# Side-chain edits to a helical minibinder against a universal stress protein

The target, a nucleotide-binding universal stress protein of the UspA family from Streptomycetaceae, presents a mixed surface of leucines, prolines and alanines interspersed with polar and charged groups. A binder must cover the nonpolar parts without crowding them or leaving polar atoms buried and unpaired. All structures and binding outcomes described here are computational predictions, and none comes from an assay.

Target sequence: MPEVRRVVVGVSGTPSSLQALRVGLDEARRGRVPLLAVLAWVPLGGEAAYRHAPCPPLLAQWEQAAAWRLRNAFDEALGGVPDDLAVELLLIRGPAGAALVDAADQEDDLLVVGSGPRELPARLFHGATARYCVSHAACRVLTVPPPNLLRSLPRRLRHHVPTPPTTPAPPDPTHTDETQPLT

Starting binder sequence: QDFKADLKSFLKNFKYFIKLMKKILKRAGSGDDEERREERKKILKILKLDFKIFLKIFIKWLKQ

A model of the two together, with the target as the first chain:
Amino acid sequence: MPEVRRVVVGVSGTPSSLQALRVGLDEARRGRVPLLAVLAWVPLGGEAAYRHAPCPPLLAQWEQAAAWRLRNAFDEALGGVPDDLAVELLLIRGPAGAALVDAADQEDDLLVVGSGPRELPARLFHGATARYCVSHAACRVLTVPPPNLLRSLPRRLRHHVPTPPTTPAPPDPTHTDETQPLT
Amino acid sequence: QDFKADLKSFLKNFKYFIKLMKKILKRAGSGDDEERREERKKILKILKLDFKIFLKIFIKWLKQ
């Protein structure tokens, strides 16, 4: 089996992506290789809709929210960014599958992505990022299901699983309202 | 930058957000099973976060 030289992990803040971040870190530590954490984001409604009415103040806020989500994912999954290996955080504007495949551009990368129940919103209607990565990546892809509760259940049985516990919301980036509008 | 141009673009984006919100809520369904109810809760949380972004910018403009 080819030796892994870098682990690339897709981060979105979902339970399966948080578990993917944990798994990716374990793989990077085991191989003593760097970890690249990638969060992809797009303007609300997609690039095409944004191009019809560009709004720099909105775009800046959407970018800030995405950056905060990437940092918060490390806090939730790991208690912070580890300092025992090289960790790089990368924010990419674009569709998640394409962004991850582009970032994991070396044959000896290991691309780690969450795979969970279909998410209805994408930003708000997220597509199957894991499926896209498996179909298009030039490296090996490791898909990580969500933790515990829905793991291993057949799809039709999931209709009878109790509601998972509520997770505390991370601090909202809009909570610290000291930002001035850009000129 | 030009405040009037930014406001015009902001309102177009907000109208699009409202249209998108209506589509998303319609697709999330109206069923009473637990999967549909939890799905709606997740959708509403995300829509509230996006709405807060619009509101934050609008309030900043009103204070200026």

The binder has 64 residues and two helices. Each round edits the baseline, meaning the best design so far, and is compared with it. Edited residues always belong to the binder, and their contact partners to the target.

## Round 1. Position 53

The edit is tyrosine in place of Ile53, which rests against target Gln61 and Trp62 from the second helix. Predicted affinity decreases, and the baseline stands. The variant cannot be placed reliably on the target, so its contacts are unknown; a long, rigid ring may not fit where the compact isoleucine does.

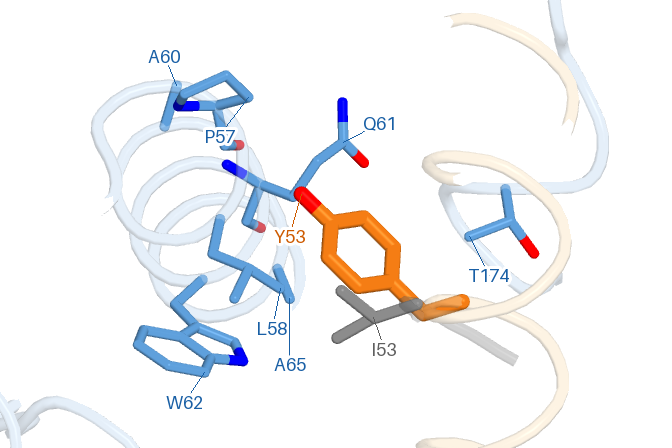
Tyrosine in place of Ile53, laid onto the earlier pose near target Gln61 and Trp62, with the old side chain gray, the new one orange and target residues blue. The close-ups each come from a single predicted structure, whose polar contacts are dashed; the text counts only contacts that most of the models share.

## Round 2. Positions 10 and 27

This round puts lysine in place of both Phe10, which touches target Leu58, and Arg27, which has no stable partner. Computed binding goes down sharply, and neither edit is kept. No dependable pose emerges. A charge against leucine is the likelier problem, but the two edits are not separated.

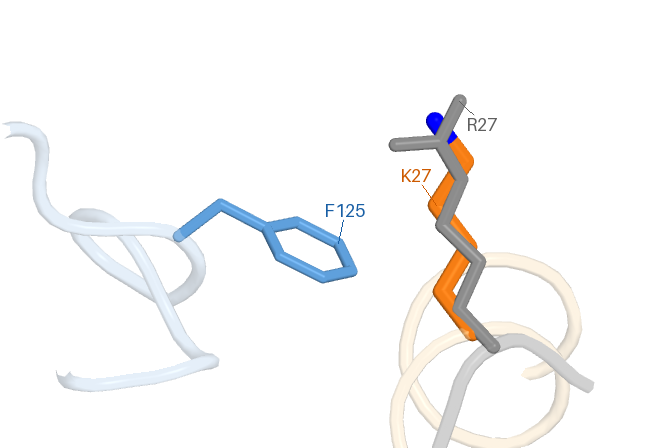
Lysine in place of Arg27, laid onto the earlier pose near target Phe125.

## Round 3. Position 12

Phenylalanine goes in place of Lys12, a first-helix residue lying against target Ala53. Predicted affinity increases, and Phe12 enters the baseline. The pose adjusts, with the ring touching His52 as well as Ala53. A flat, uncharged side chain probably covers this patch better than a flexible cation.

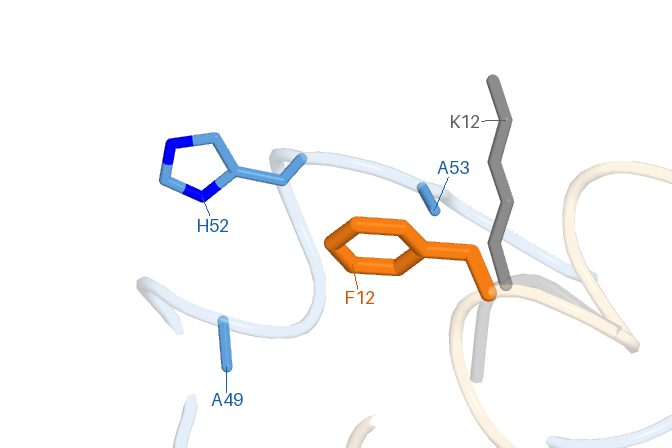
Phenylalanine in place of Lys12, beside target His52 and Ala53.

## Round 4. Positions 10 and 46

The edits are tyrosine in place of Phe10, which contacts target Leu58, and aspartate in place of Ile46, which contacts Pro121 and Leu124. The variant is predicted to bind far more weakly and is set aside. Its placement is uncertain. Both edits bring polar groups to nonpolar partners, and burying a carboxylate could be especially costly, though this round cannot divide the blame.

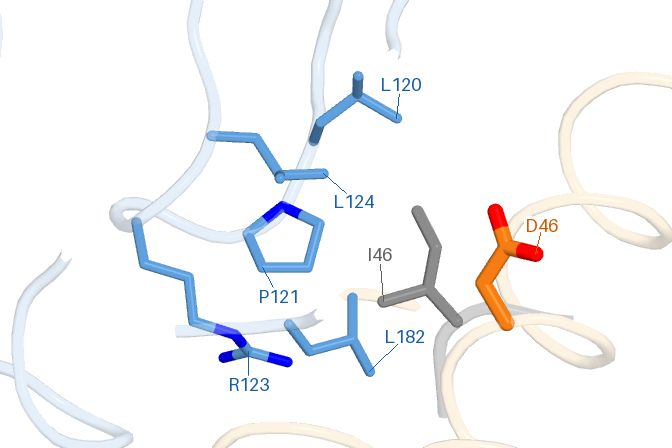
Aspartate in place of Ile46, laid onto the earlier pose near target Pro121 and Leu124.

## Round 5. Position 49

Tyrosine is tried in place of Leu49, which makes no lasting contact with the target. Predicted affinity is lower, so leucine stays. The tyrosine reaches target Ala65 and Pro173, but the binder moves, separating its Ile24 from target Pro121 and its Ile46 from target Leu124. The new contacts apparently do not repay those losses.

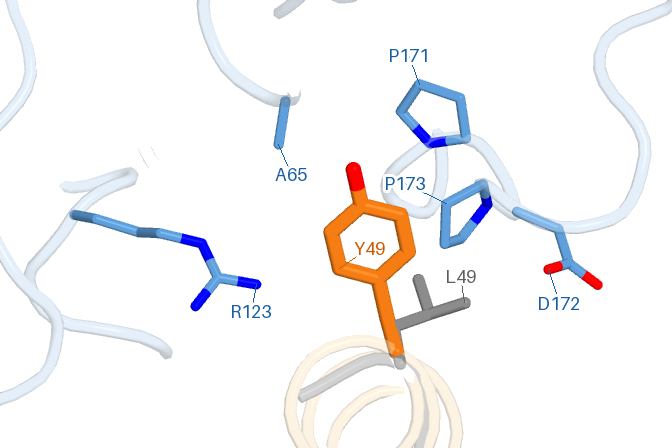
Tyrosine in place of Leu49 near target Ala65 and Pro173, with the old binder laid onto the new pose.

## Round 6. Positions 50 and 57

Proline in place of Asp50, the salt-bridge partner of target Arg123, accompanies valine in place of Ile57, which nestles against Pro57, Leu58 and Gln61. The pair is predicted to be strongly deleterious and is dropped. The complex has no well-defined arrangement. Proline removes the charge and could distort the helix, while valine fills less space; either or both may be responsible.

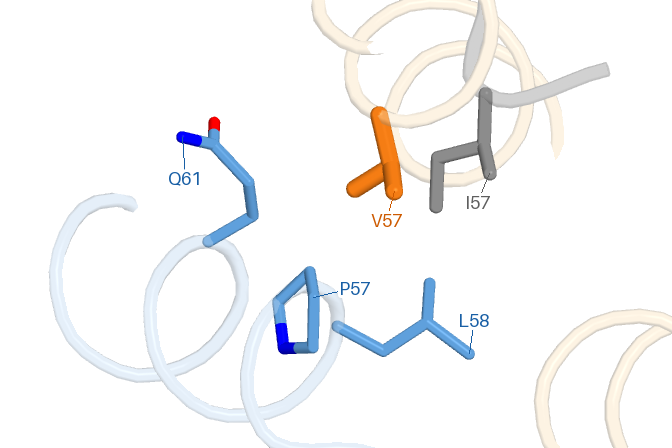
Valine in place of Ile57, with target Pro57, Leu58 and Gln61.

## Round 7. Position 16

The edit is tryptophan in place of Tyr16, which touches target Ala49. It is predicted to be neutral, and the baseline keeps tyrosine. Tryptophan retains Ala49, reaches Gly45 and hydrogen-bonds to that glycine's backbone. Additional contacts need not improve predicted affinity, perhaps because a new hydrogen bond merely replaces one to water.

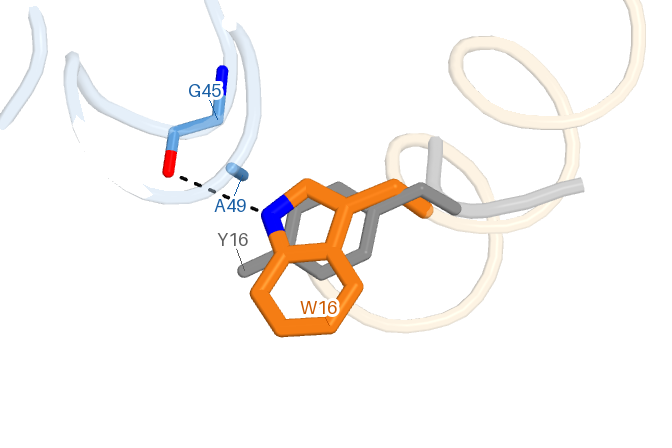
Tryptophan in place of Tyr16, beside target Gly45 and Ala49.

## Round 8. Position 43

Valine goes in place of Ile43, which only grazes target Glu119 and Leu120. Computed binding goes down, and isoleucine is retained. In the altered pose, valine just brushes Leu120. Such faint contacts do not readily explain the result.

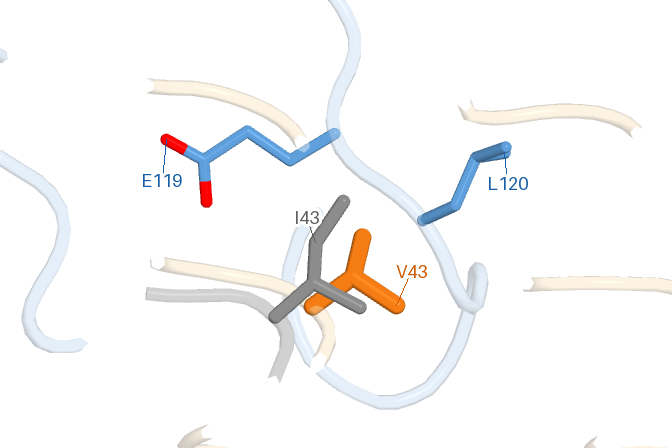
Valine in place of Ile43, near target Glu119 and Leu120.

## Round 9. Position 9

This round puts isoleucine in place of Ser9, which sits against target Ala53 and Cys55 and hydrogen-bonds to the backbone of Pro54. Predicted affinity is much lower, leaving the baseline unchanged. No trustworthy pose is found. Isoleucine lacks the hydroxyl and is probably too bulky for so close an approach to the target's loop.

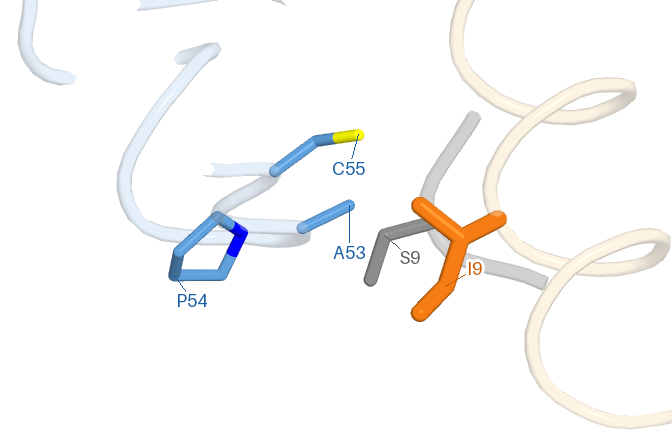
Isoleucine in place of Ser9, laid onto the earlier pose near target Ala53, Pro54 and Cys55.

## Round 10. Position 13

Histidine is tried in place of Asn13, which touches target Leu58 and hydrogen-bonds to the backbone of Ala53. The variant is predicted to bind much more tightly and becomes the baseline. Histidine keeps the hydrogen bond and lies against Ala49, Tyr50, Ala53, Leu58 and Trp62, although binder Tyr16 loses Ala49 as the pose changes. The imidazole seems to fill a largely nonpolar recess while still satisfying its backbone group.

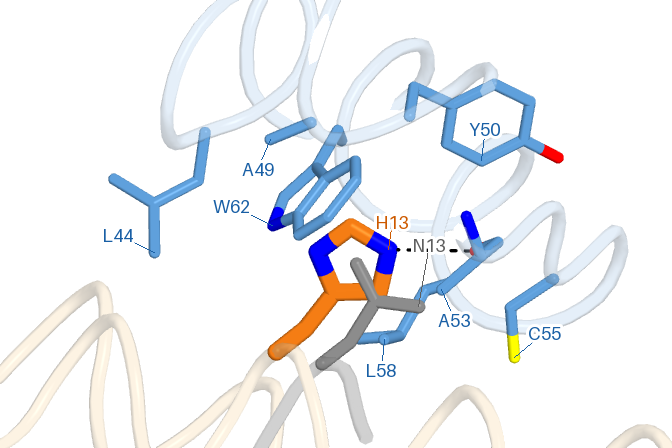
Histidine in place of Asn13, among target Ala49, Tyr50, Ala53, Leu58 and Trp62.

## Round 11. Position 57

The edit is histidine in place of Ile57, the neighbour of target Pro57, Leu58 and Gln61. Predicted affinity decreases steeply, and Ile57 remains. The variant's position on the target is unresolved. This patch probably suits an aliphatic side chain better than a flat, polar ring.

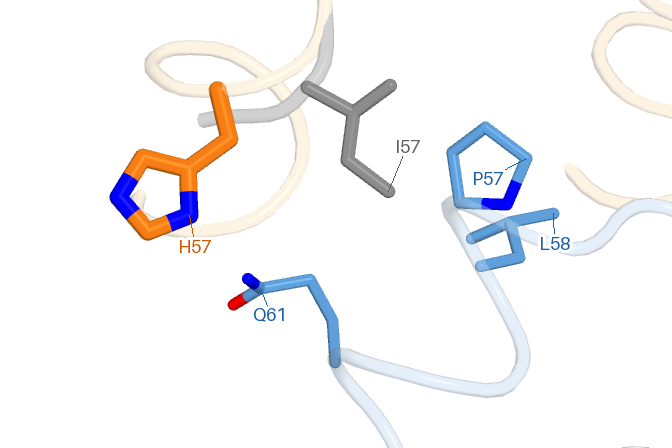
Histidine in place of Ile57, laid onto the earlier pose near target Pro57, Leu58 and Gln61.

## Round 12. Position 35

Tryptophan goes in place of Glu35, which is in marginal contact with target Asn148. Computed binding holds roughly steady, and the edit is not adopted. The pose moves and the indole meets Pro117, a contact perhaps too peripheral to matter.

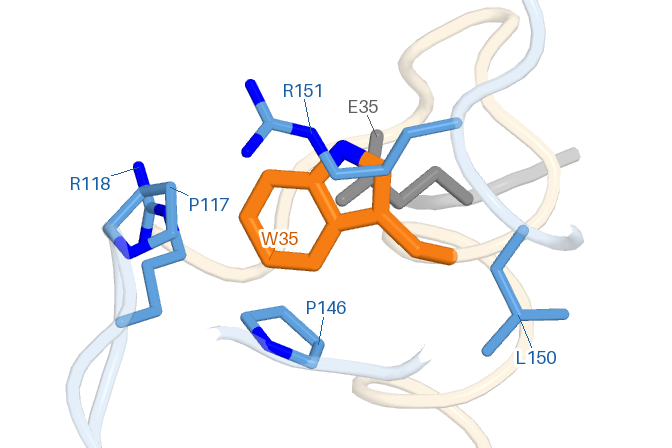
Tryptophan in place of Glu35 near target Pro117, with the old binder laid onto the new pose.

## Round 13. Position 34

This round puts aspartate in place of Glu34, which has no persistent target partner. Predicted affinity is essentially unchanged, so glutamate stays. Aspartate also finds no partner, and keeping the same charge away from the interface plausibly alters little.

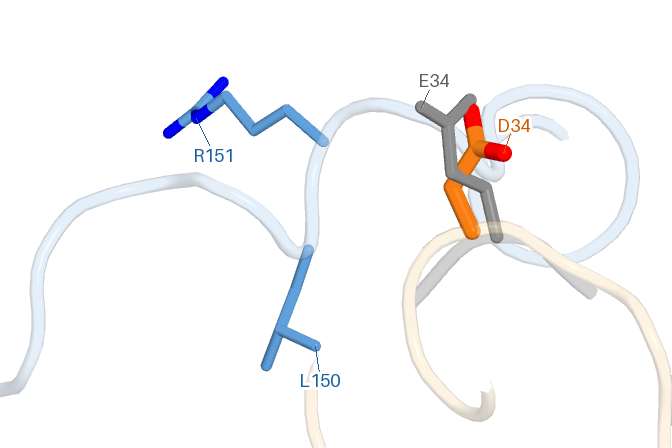
Aspartate in place of Glu34, near target Leu150 and Arg151.

## Round 14. Positions 42 and 62

Arginine in place of Lys42, which skims target Pro15, comes with glutamate in place of Leu62, which has no regular contact. Predicted affinity is higher, and both edits join the baseline. The binder resettles with Arg42 lying against Pro15 and Glu62 still unengaged. Arginine's broad guanidinium group may cover the proline better, and glutamate may suit an exposed position, but neither can be credited alone.

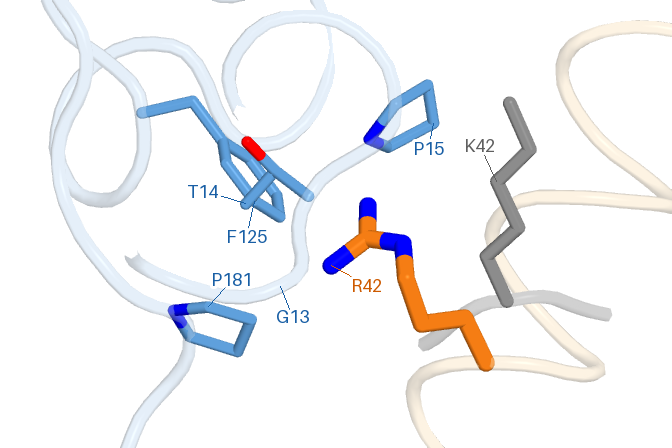
Arginine in place of Lys42, beside target Thr14 and Pro15.

## Round 15. Position 23

Arginine is tried in place of Lys23, whose positive charge lies close to target Arg123. The edit is predicted to be neutral and is not carried forward. After a change in pose, the new arginine has no stable contact, suggesting that the nearby like charges cost little.

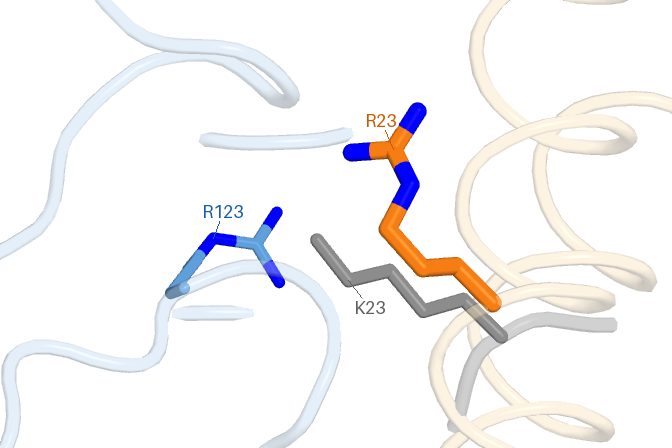
Arginine in place of Lys23, near target Arg123.

## Round 16. Position 60

The edit is glutamine in place of Lys60, which does not consistently touch the target. Predicted affinity stays about level, and lysine is retained. Glutamine likewise has no partner, so this charge seems unimportant. The adjusted pose brings binder Ile43 and Ile46 against target Leu120 without evident benefit.

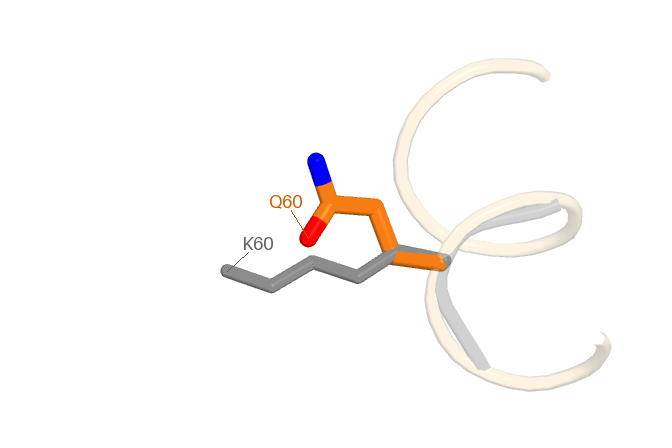
Glutamine in place of Lys60, with the old binder laid onto the new pose and no target residue close enough to draw.

## Round 17. Position 10

Tyrosine goes in place of Phe10, which rests on target Leu58. The variant is predicted to bind about as tightly, and the baseline keeps phenylalanine. The ring stays on Leu58, while a shift in pose restores the salt bridge between binder Asp50 and target Arg123. The hydroxyl appears tolerated, which points to Asp46 as the problem in round 4, although that baseline differs.

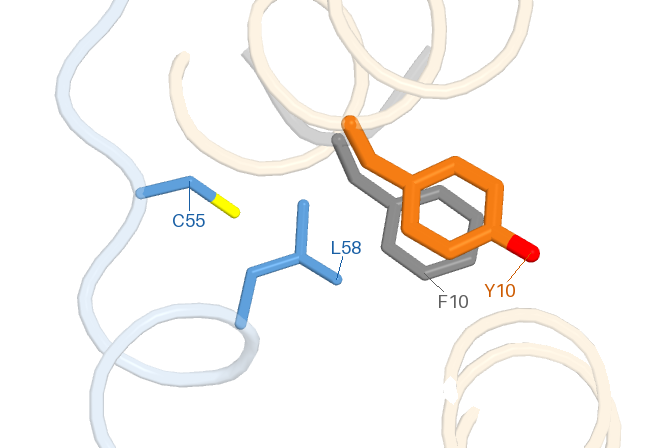
Tyrosine in place of Phe10, beside target Cys55 and Leu58.

## Round 18. Positions 10 and 27

Tyrosine in place of Phe10, the partner of target Leu58, is paired with aspartate in place of Arg27, which now lies against Leu120 and Pro121, close to the like charge of Arg123. Computed binding goes down markedly, and the baseline stands. The binder moves, Tyr10 trades Leu58 for Cys55, and Asp27 has no steady partner. Since tyrosine alone is predicted to be neutral, aspartate is implicated, at least in this combination. Arginine's long chain probably contributes more by covering the loop than it costs in repulsion.

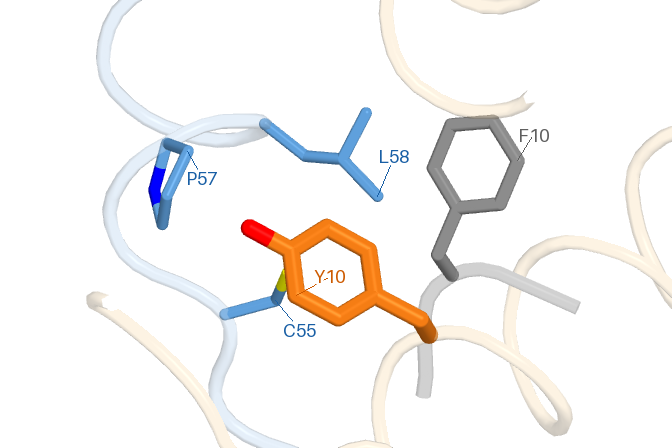
Tyrosine in place of Phe10 in the doubly edited variant, near target Cys55, Pro57 and Leu58.

## The resulting design

The best design overall is that of round 14, carrying Phe12, His13, Arg42 and Glu62. Its predicted affinity is much higher than the starting binder's, and its interface is modelled with confidence.

Final binder sequence: QDFKADLKSFLFHFKYFIKLMKKILKRAGSGDDEERREERKRILKILKLDFKIFLKIFIKWEKQ

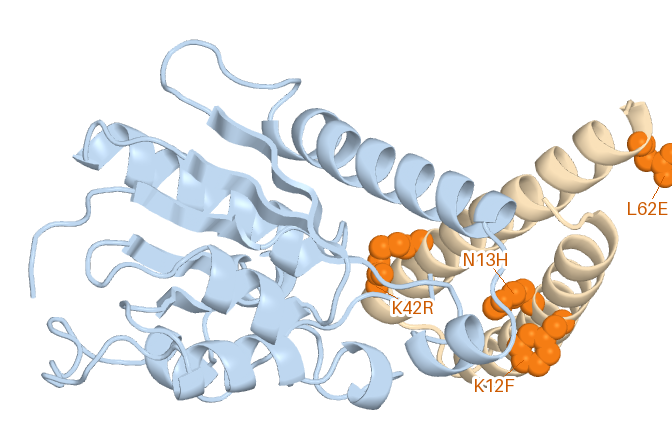
The whole final complex, with the target pale blue, the binder pale orange and side chains that differ from the start as orange spheres.

## What the predictions favor

The core of the modelled interface is the target's stretch from Leu44 to Trp62. Here the predictions favor a small hydroxyl side chain at binder position 9 and a ring capable of hydrogen bonding at 13, each engaging the target's backbone. They also favor aromatic residues at 10 and 12, and isoleucine at 53 and 57. Binder Phe17, Phe54 and Trp61 add nonpolar coverage but are untested.

Around the target's loop at Leu120 and Pro121, the predictions support keeping binder Arg27, Ile43 and, less certainly, Ile46. Arg42 and Glu62 are favored as a pair, while the edits tried at 16, 23, 34, 35 and 60 make little predicted difference.

The predictions argue against bulk at 9, tyrosine at 49 or 53, and histidine at 57. Paired edits also caution against lysine at 10, short acidic side chains at 27 and 46, and proline within the second helix.